The target is a bacterial methylated-DNA--protein-cysteine methyltransferase.

Target sequence: MTSFTYIDSPLGRLLLAAEESALTGLWIEGQRYFASTLPENAIRNDKLQIFRDAHCWLDAYFAGGAPGALPALSPRGTAFRKTVWNELLKIPHGTTVTYGELAARLQVVSDRPTSPRAVAGAVAHNPISLLIPCHRVVAANGIGGYAGGTDRKLWLLNLERN

Starting binder sequence: DDDDDDDDLTEEQKERLYNLFSNQINYALKRVKELSEEEKEENREFIEYLKDLLEFHKELRELYKNGKLTESSFIKLFEKFKEKRKKKQ

Predicted complex (target, then binder):
């Protein structure tokens, strides 16, 4: 059974979703693909320990530091998308990689050719914003798009400062 | 590589970007105001960071008010801020 809660943040209101002991979603209100993997039968539950853990992580993150260990994550998606999201998790706080660099990393860990378009699609459909750091993937000639808007992406990259 | 990114920031996004930094600064200033003089000495590096962030914000405000805030101009300003911080580390 999926539970959800809301947390206020400098980016606006965040919607968090979890199943059992792991986050399945984190969305910025107003973002592209908002709540795309949240089931219609999800039940609000503000008191789950996973949501408290996520809130602690987010507090540390928005204070400008590099937060510690992630809460448990269980994003729902295709096997290819999960592979992409796993590679995103390896991008350190305060750093960026280009889509080309990400695609090259994916080619090393995947037994099939990767398409830049499919990689960009997976990045855009990240269901757990901030914790899976898709904002750290940039274009060769600029910061590129972001489901939360390029203004929020610019702010996040500056917050991380490195 | 051209500058065809003229749909990068809407007027609403520019205003939101500016306000996000204002909110961050206001929060940080309140925290510093609550520190004792001993605590301010212990947090000297953060207070110097905040001073540099305030200067960044002044320059950001000038870009915004003069209609010159774009993705490119923000990135240039941000890189200038980063270089300044690297020299102090």
């Amino acid at each position: 059974m999926t539970s959800f809660t809301y947390i206020d943040s400098p980016l606006g209101r965040l919607l968090l979703a979890a199943e059992e002991s792991a986050l399945t979603g984190l969305w910025i209100e107003g973002q592209r693909y908002f709540a795309s993997t949240l089931p219609e039968n999800a039940i609000r539950n503000d008191k789950l320990q996973i949501f408290r853990d996520a809130h602690c992580w987010l507090d540390a993150y928005f204070a400008g530091g590099a937060p510690g260990a992630l809460p448990a994550l269980s994003p729902r998606g295709t096997a290819f998308r999960k592979t992409v999201w796993n590679e995103l998790l390896k991008i350190p706080h305060g750093t960026t990689v280009t889509y080309g660099e990400l695609a090259a990393r994916l080619q090393v860990v995947s037994d099939r050719p990767t398409s830049p378009r499919a990689v960009a699609g997976a990045v855009a459909h990240n269901p757990i914003s901030l914790l899976i750091p898709c904002h750290r993937v940039v274009a060769a000639n600029g910061i590129g798009g972001y489901a939360g808007g390029t203004d929020r992406k610019l702010w996040l990259l500056n917050l991380e400062r490195n | 590589d051209d500058d065809d990114d003229d749909d990068d920031l809407t007027e609403e996004q520019k205003e939101r970007l500016y306000n996000l930094f204002s909110n961050q600064i206001n929060y940080a200033l309140k925290r510093v105001k609550e520190l004792s003089e001993e605590e301010k000495e212990e947090n000297r590096e953060f207070i110097e960071y905040l001073k540099d962030l305030l200067e960044f914000h002044k320059e950001l405000r000038e870009l915004y008010k003069n209609g010159k805030l774009t993705e490119s101009s923000f990135i240039k300003l941000f890189e200038k801020f980063k270089e300044k911080r690297k020299k102090k580390q």

Every structure described here, and every gain or loss of binding, is a computed estimate rather than a measurement.

Q: What does Phe21Val do to the binder's affinity for the target?

A: It raises the predicted affinity. The starting binder cannot be placed on the target with confidence, so the old phenylalanine has no reliable contacts to compare. The smaller valine, in the binder's first helix, makes no consistent contact with the target. The benefit may be indirect, perhaps through how the helix settles, but the contacts do not explain it. This variant becomes the template, the design on which the next mutation is made.

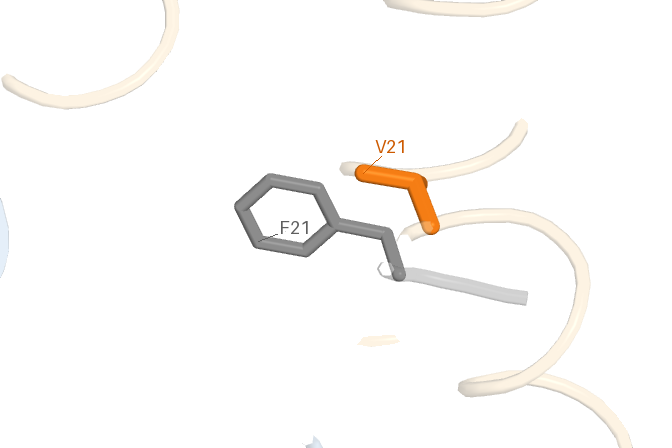
Phe21Val with the old binder overlaid on the new pose and no target residue near enough to draw, in the close-up colours of gray for the old side chain, orange for the new and blue for the target. These views use one predicted model apiece and draw its polar contacts as dashes; the text counts only contacts that most of the models share.

Q: Does Arg16Lys leave binding intact?

A: Yes, and it improves predicted binding. In the first helix, the arginine rests against the target's Asp151, and so does the lysine. Both put a positive charge near an acidic residue. The slimmer lysine may fit more easily, though the unchanged contact offers no clear reason for the gain. Lys16 joins Val21 in the template.

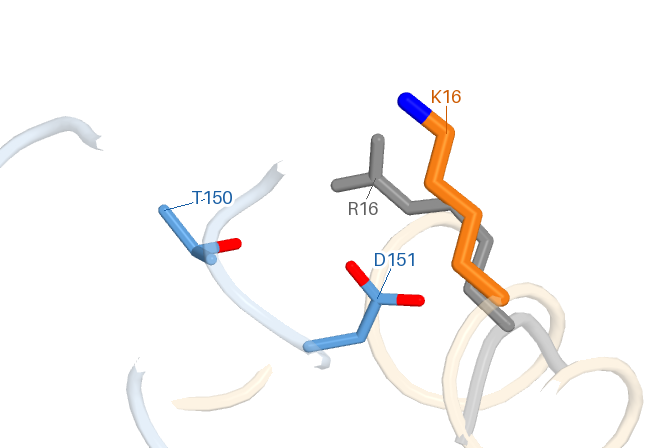
Arg16Lys beside the target's Thr150 and Asp151.

Q: Should Phe78Ser be considered a gain-of-binding variant?

A: No, it is predicted to lose a great deal of binding. The phenylalanine, in the third helix, lies against the target's Trp155, Asn158 and Leu159. Serine reaches only Asn158, to which it hydrogen bonds, and the binder shifts. Its Leu9 meets the target's Thr150, its Leu17 meets Trp155, and its Gln24 trades Pro10 for a hydrogen bond to Trp155. The binder's Tyr27 also leaves the target's Asp8. With the rest of this template unchanged, the new contacts apparently fail to repay those lost. The mutation is set aside.

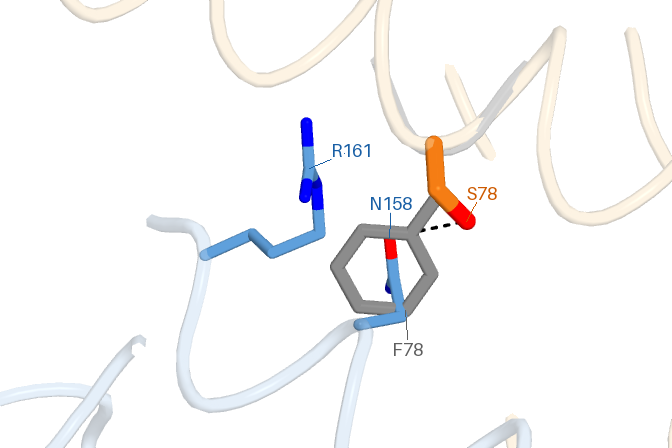
Phe78Ser near the target's Asn158 and Arg161, with the old binder overlaid on the new pose.

Q: What does Lys82Trp/Arg85Met do to affinity?

A: It lowers the predicted affinity sharply, leaving no dependable binding pose. Both positions are in the third helix, where Lys82 hydrogen bonds to the backbone of the target's Asn158 and Arg161, and Arg85 only grazes Ala63. Two positive side chains give way to largely nonpolar ones. Losing the lysine's bonds is a plausible cause, but this round cannot separate the two mutations. The template stays as it is.

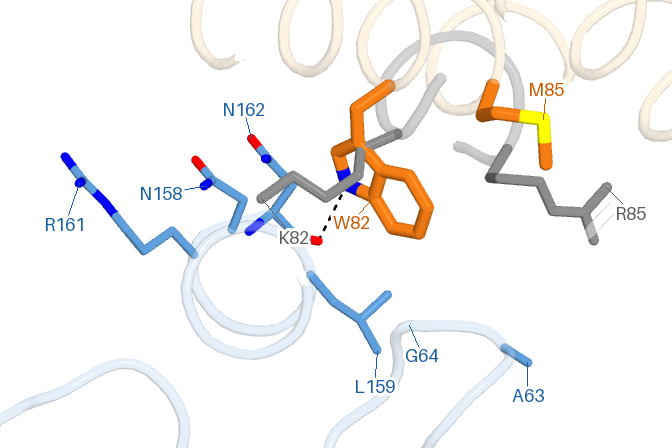
Lys82Trp/Arg85Met with the target's Ala63, Gly64, Asn158, Leu159, Arg161 and Asn162.

Q: Does Phe56Met leave binding intact?

A: No, it severely impairs predicted binding, and the pose becomes uncertain. Phe56, in the second helix, only brushes the target's Trp155, which seems too little to explain the loss. Its rigid ring may support the binder's own helices in a way that flexible methionine cannot. Phe56 is kept.

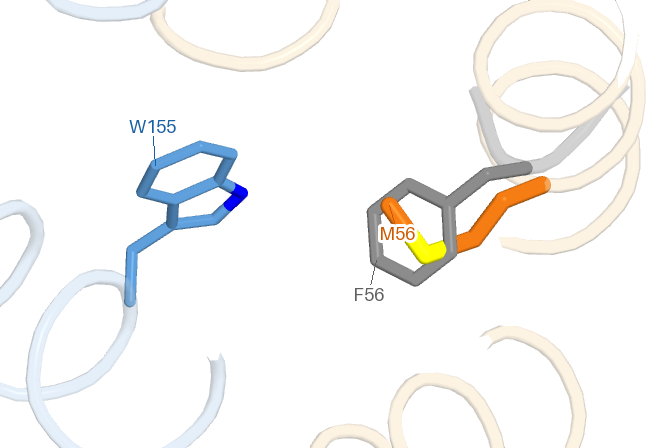
Phe56Met next to the target's Trp155.

Q: Should Leu17Glu/Lys30Ala be considered a gain-of-binding variant?

A: No, predicted binding falls steeply, and the model no longer settles on a pose. In the template's first helix, Leu17 touches the target's Asp151, while Lys30 forms a salt bridge with the target's Asp8. Glutamate would bring a negative charge toward one aspartate, and alanine cannot pair with the other. Either could be costly, and neither is carried forward.

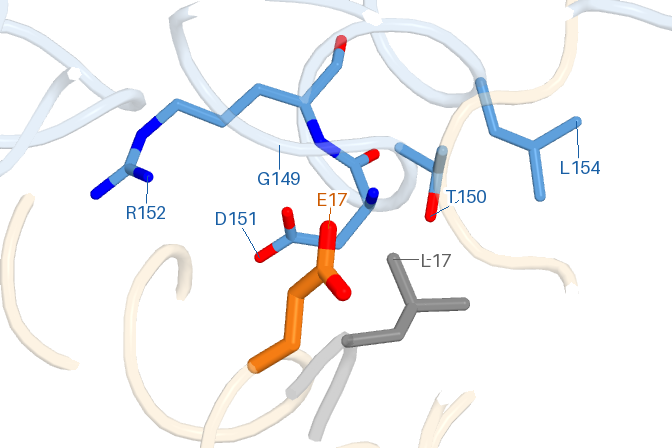
Leu17Glu overlaid on the earlier pose, with the target's Gly149, Thr150, Asp151, Arg152 and Leu154.

Q: What does Tyr49Phe do to affinity?

A: It lowers the predicted affinity. The tyrosine, in the second helix, sits against the target's Phe62 and Ala63. Phenylalanine lacks only the hydroxyl, yet it meets the target's Pro10 instead as the binder moves. The binder's Tyr27 gains a hydrogen bond to the target's Asp8 and contacts with Gly12 and Arg13. However, the binder's Lys16 and Leu17 leave Asp151, and its Leu20 leaves Leu11. The hydroxyl may favor the earlier placement, although no hydrogen bond from it to the target is evident. Tyr49 stays.

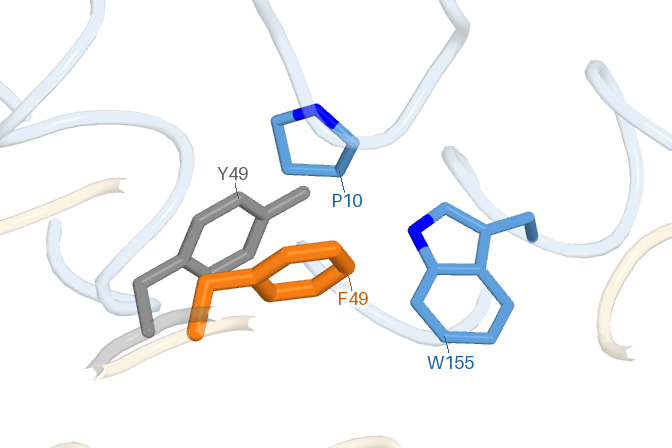
Tyr49Phe with the target's Pro10 and Trp155, the old binder overlaid on the new pose.

Q: Does Ile75Phe leave binding intact?

A: No, predicted binding is much weaker. The isoleucine, in the third helix, lightly touches the target's Asn158 and Arg161. Phenylalanine leans more fully on Arg161, but elsewhere the binder's Lys30 loses the target's Asp8 and its Phe46 loses Asp59. The binder's Glu34 also moves away from the like-charged Asp8, a relief that is evidently not enough. The larger ring may disturb how the rest of the binder sits. The template keeps Ile75.

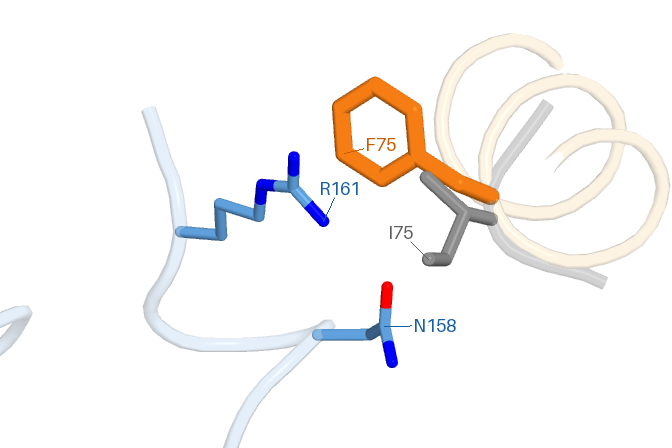
Ile75Phe beside the target's Asn158 and Arg161.

Q: Should Arg31Lys be considered a gain-of-binding variant?

A: No, it suffers a large predicted loss. Arg31, in the first helix, forms a salt bridge with the target's Asp59. Lysine keeps the charge but holds no lasting contact, and the binder's Phe46 loses Asp59 as well. This suggests that the pose needs arginine's longer reach or its broad guanidinium group, and that charge alone is insufficient. Arg31 is retained.

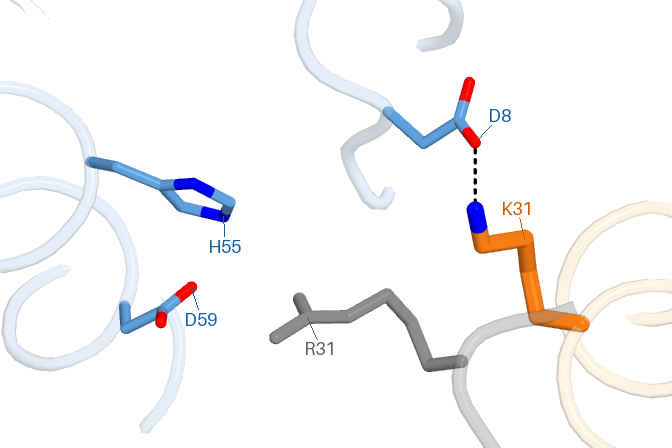
Arg31Lys with the target's Asp8, His55 and Asp59.

Q: What does Lys82Glu do to affinity?

A: It greatly lowers the predicted affinity, and no reliable pose remains. Lysine can donate hydrogen bonds to the backbone carbonyls of the target's Asn158 and Arg161, at the end of a helix. Glutamate cannot, and its negative charge probably sits poorly among those oxygens. Changing position 82 alone is thus enough to upset the modelled complex. The template is unchanged.

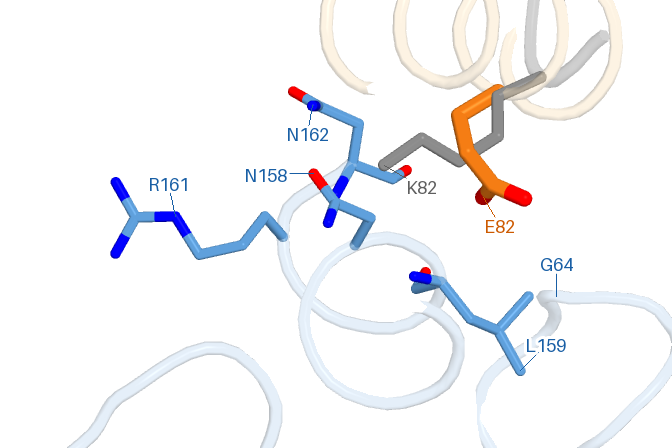
Lys82Glu with the target's Gly64, Asn158, Leu159, Arg161 and Asn162.

Q: Does Phe74Lys/Lys82Glu leave binding intact?

A: No, it badly impairs predicted binding, again without a trustworthy pose. Phe74, in the third helix, covers the target's Leu154, Trp155 and Asn158, a largely nonpolar patch that would seem a poor home for lysine. But Lys82Glu, which removes the bonds to the target's backbone, does comparable damage alone, so the effect of Phe74Lys is unknown. Both are dropped.

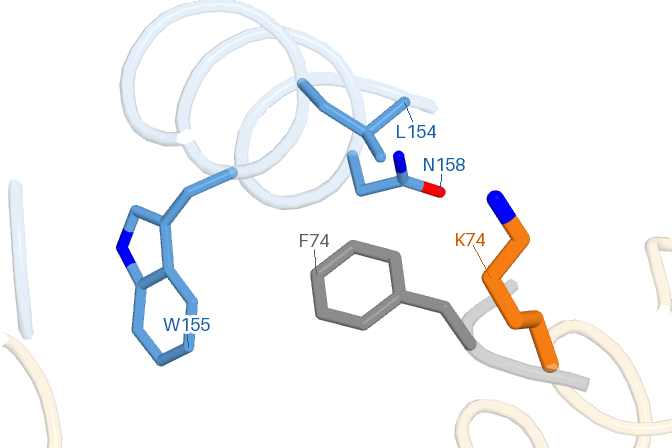
Phe74Lys overlaid on the earlier pose, with the target's Leu154, Trp155 and Asn158.

Q: Should Arg31Gln/Phe46Tyr be considered a gain-of-binding variant?

A: No, it loses heavily in predicted binding, and its placement is unresolved. Both original residues meet the target's Asp59, Arg31 through its salt bridge and Phe46 from the second helix. Neutral glutamine cannot form that bridge, while tyrosine adds a hydroxyl that needs room. The result fits the earlier loss with Arg31Lys, though the tyrosine may contribute. Neither enters the template.

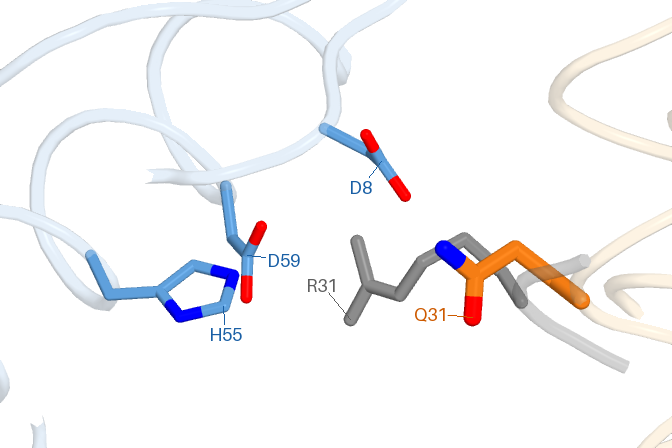
Arg31Gln with the target's Asp8, His55 and Asp59.

Q: What does Phe78Ser/Arg85Lys do to affinity?

A: It raises the predicted affinity. Ser78 again gives up the ring's contacts with the target's Trp155 and Leu159 and hydrogen bonds to Asn158. Where Arg85 only skimmed the target's Ala63, Lys85 lies against Asn162 and hydrogen bonds to its backbone. The binder shifts, bringing its Leu17 and Gln24 to Trp155 and its Tyr49 to Gly64, while its Gln24 leaves Pro10 and its Tyr27 leaves the target's Asp8.

Since Phe78Ser alone fares so poorly, Arg85Lys makes the difference in this background, perhaps by anchoring the shifted pose. Whether it would help without the serine is untested. Both mutations enter the template.

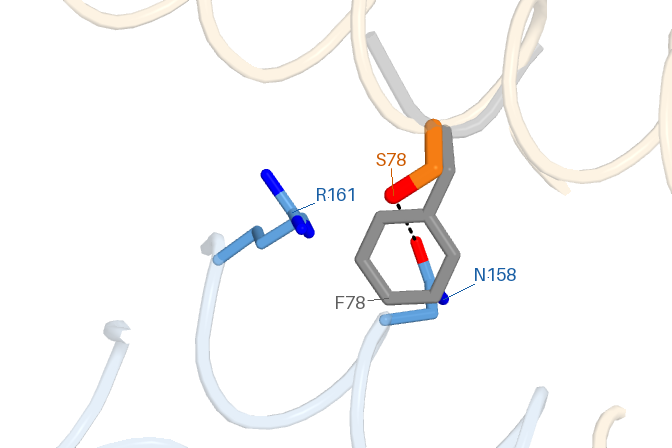
Phe78Ser with the target's Asn158 and Arg161, the old binder overlaid on the new pose.

Q: Does Ile75Phe/Lys82Ala leave binding intact?

A: No, it impairs predicted binding. In the new template, Ile75 rests on the target's Leu154 and Lys82 on Arg161. Phenylalanine exchanges Leu154 for Arg161, while alanine loses the lysine's contact and hydrogen bonds to the target's Asn162 through its backbone. These replacements seem to fit less well, though the cost cannot be assigned to either. The pair is not kept.

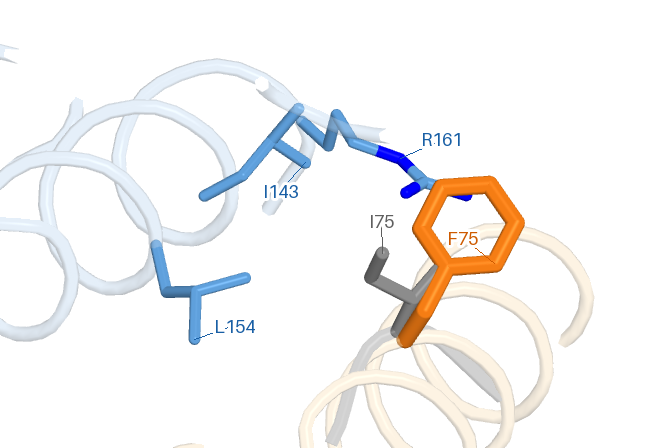
Ile75Phe with the target's Ile143, Leu154 and Arg161.

Q: Should Ile75Phe/Lys86Arg be considered a gain-of-binding variant?

A: No, its predicted binding is far weaker. Phe75 keeps the isoleucine's contact with the target's Leu154 and adds Ile143, Leu157 and Arg161, and the binder's Leu20 gains Asp151. Position 86, in the third helix, has no persistent target contact as lysine or arginine. The added contacts do not explain the decline. Every variant carrying Phe75 falls behind its template, which casts suspicion on the ring, but Lys86Arg is not tested alone. The template stands.

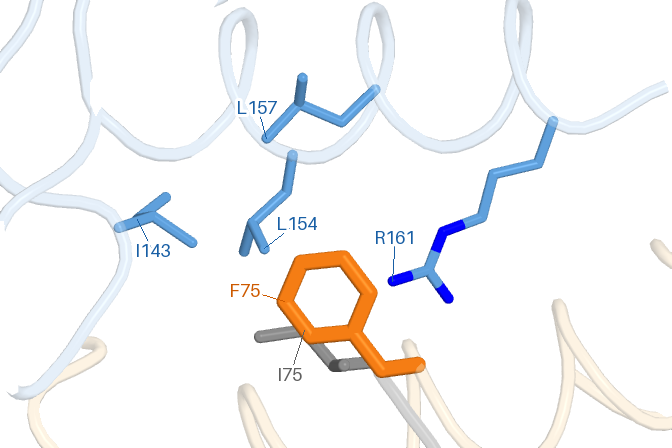
Ile75Phe among the target's Ile143, Leu154, Leu157 and Arg161.

The best design overall carries Arg16Lys/Phe21Val/Phe78Ser/Arg85Lys. It is predicted to bind far better than the starting binder, with a confidently modelled interface.

Final binder sequence: DDDDDDDDLTEEQKEKLYNLVSNQINYALKRVKELSEEEKEENREFIEYLKDLLEFHKELRELYKNGKLTESSFIKLSEKFKEKKKKKQ

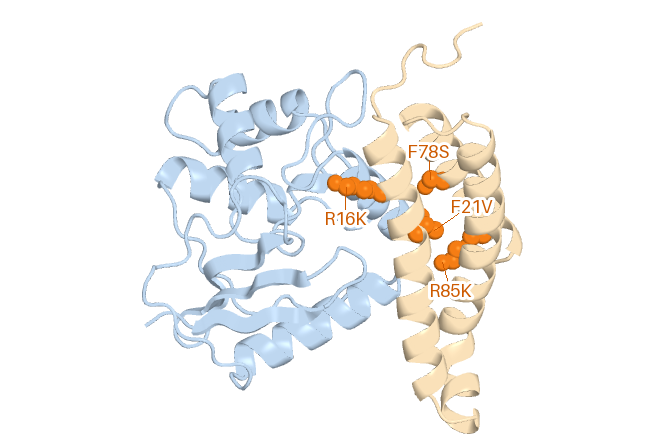
The whole final complex, with the target in pale blue, the binder in pale orange and the side chains that differ from the start as orange spheres.

Q: What does this target want from a binder?

A: The predictions favor nonpolar side chains along the target helix running from Thr150 to Arg161. The binder's Leu9, Leu17, Phe74 and Ile75 gather around Leu154, its Leu17 and Leu20 meet Trp155, and its Phe56 and Phe74 meet Asn158. Aromatic residues cover a neighboring patch, with the binder's Tyr27 on Pro10 and Phe62, its Phe46 on Ala63, and its Tyr49 on Ala63 and Gly64.

Polar groups complete the modelled interface. The binder's Gln24 hydrogen bonds to Trp155, Tyr27 to Asp59, Glu71 to the backbone of Ile143, and Ser78 to Asn158. Lysines suit the end of the target helix, with Lys82 against Arg161 and Lys85 bonded to Asn162. Away from these final contacts, the predictions prefer lysine at binder position 16 and valine at 21. They also favor arginine at 31, although its salt bridge belongs to the earlier pose.

They argue against phenylalanine at binder positions 49 and 75, methionine at 56, lysine at 31, glutamate at 82, and serine at 78 without Lys85. Neither a conservative substitution nor extra contact guarantees better predicted binding here.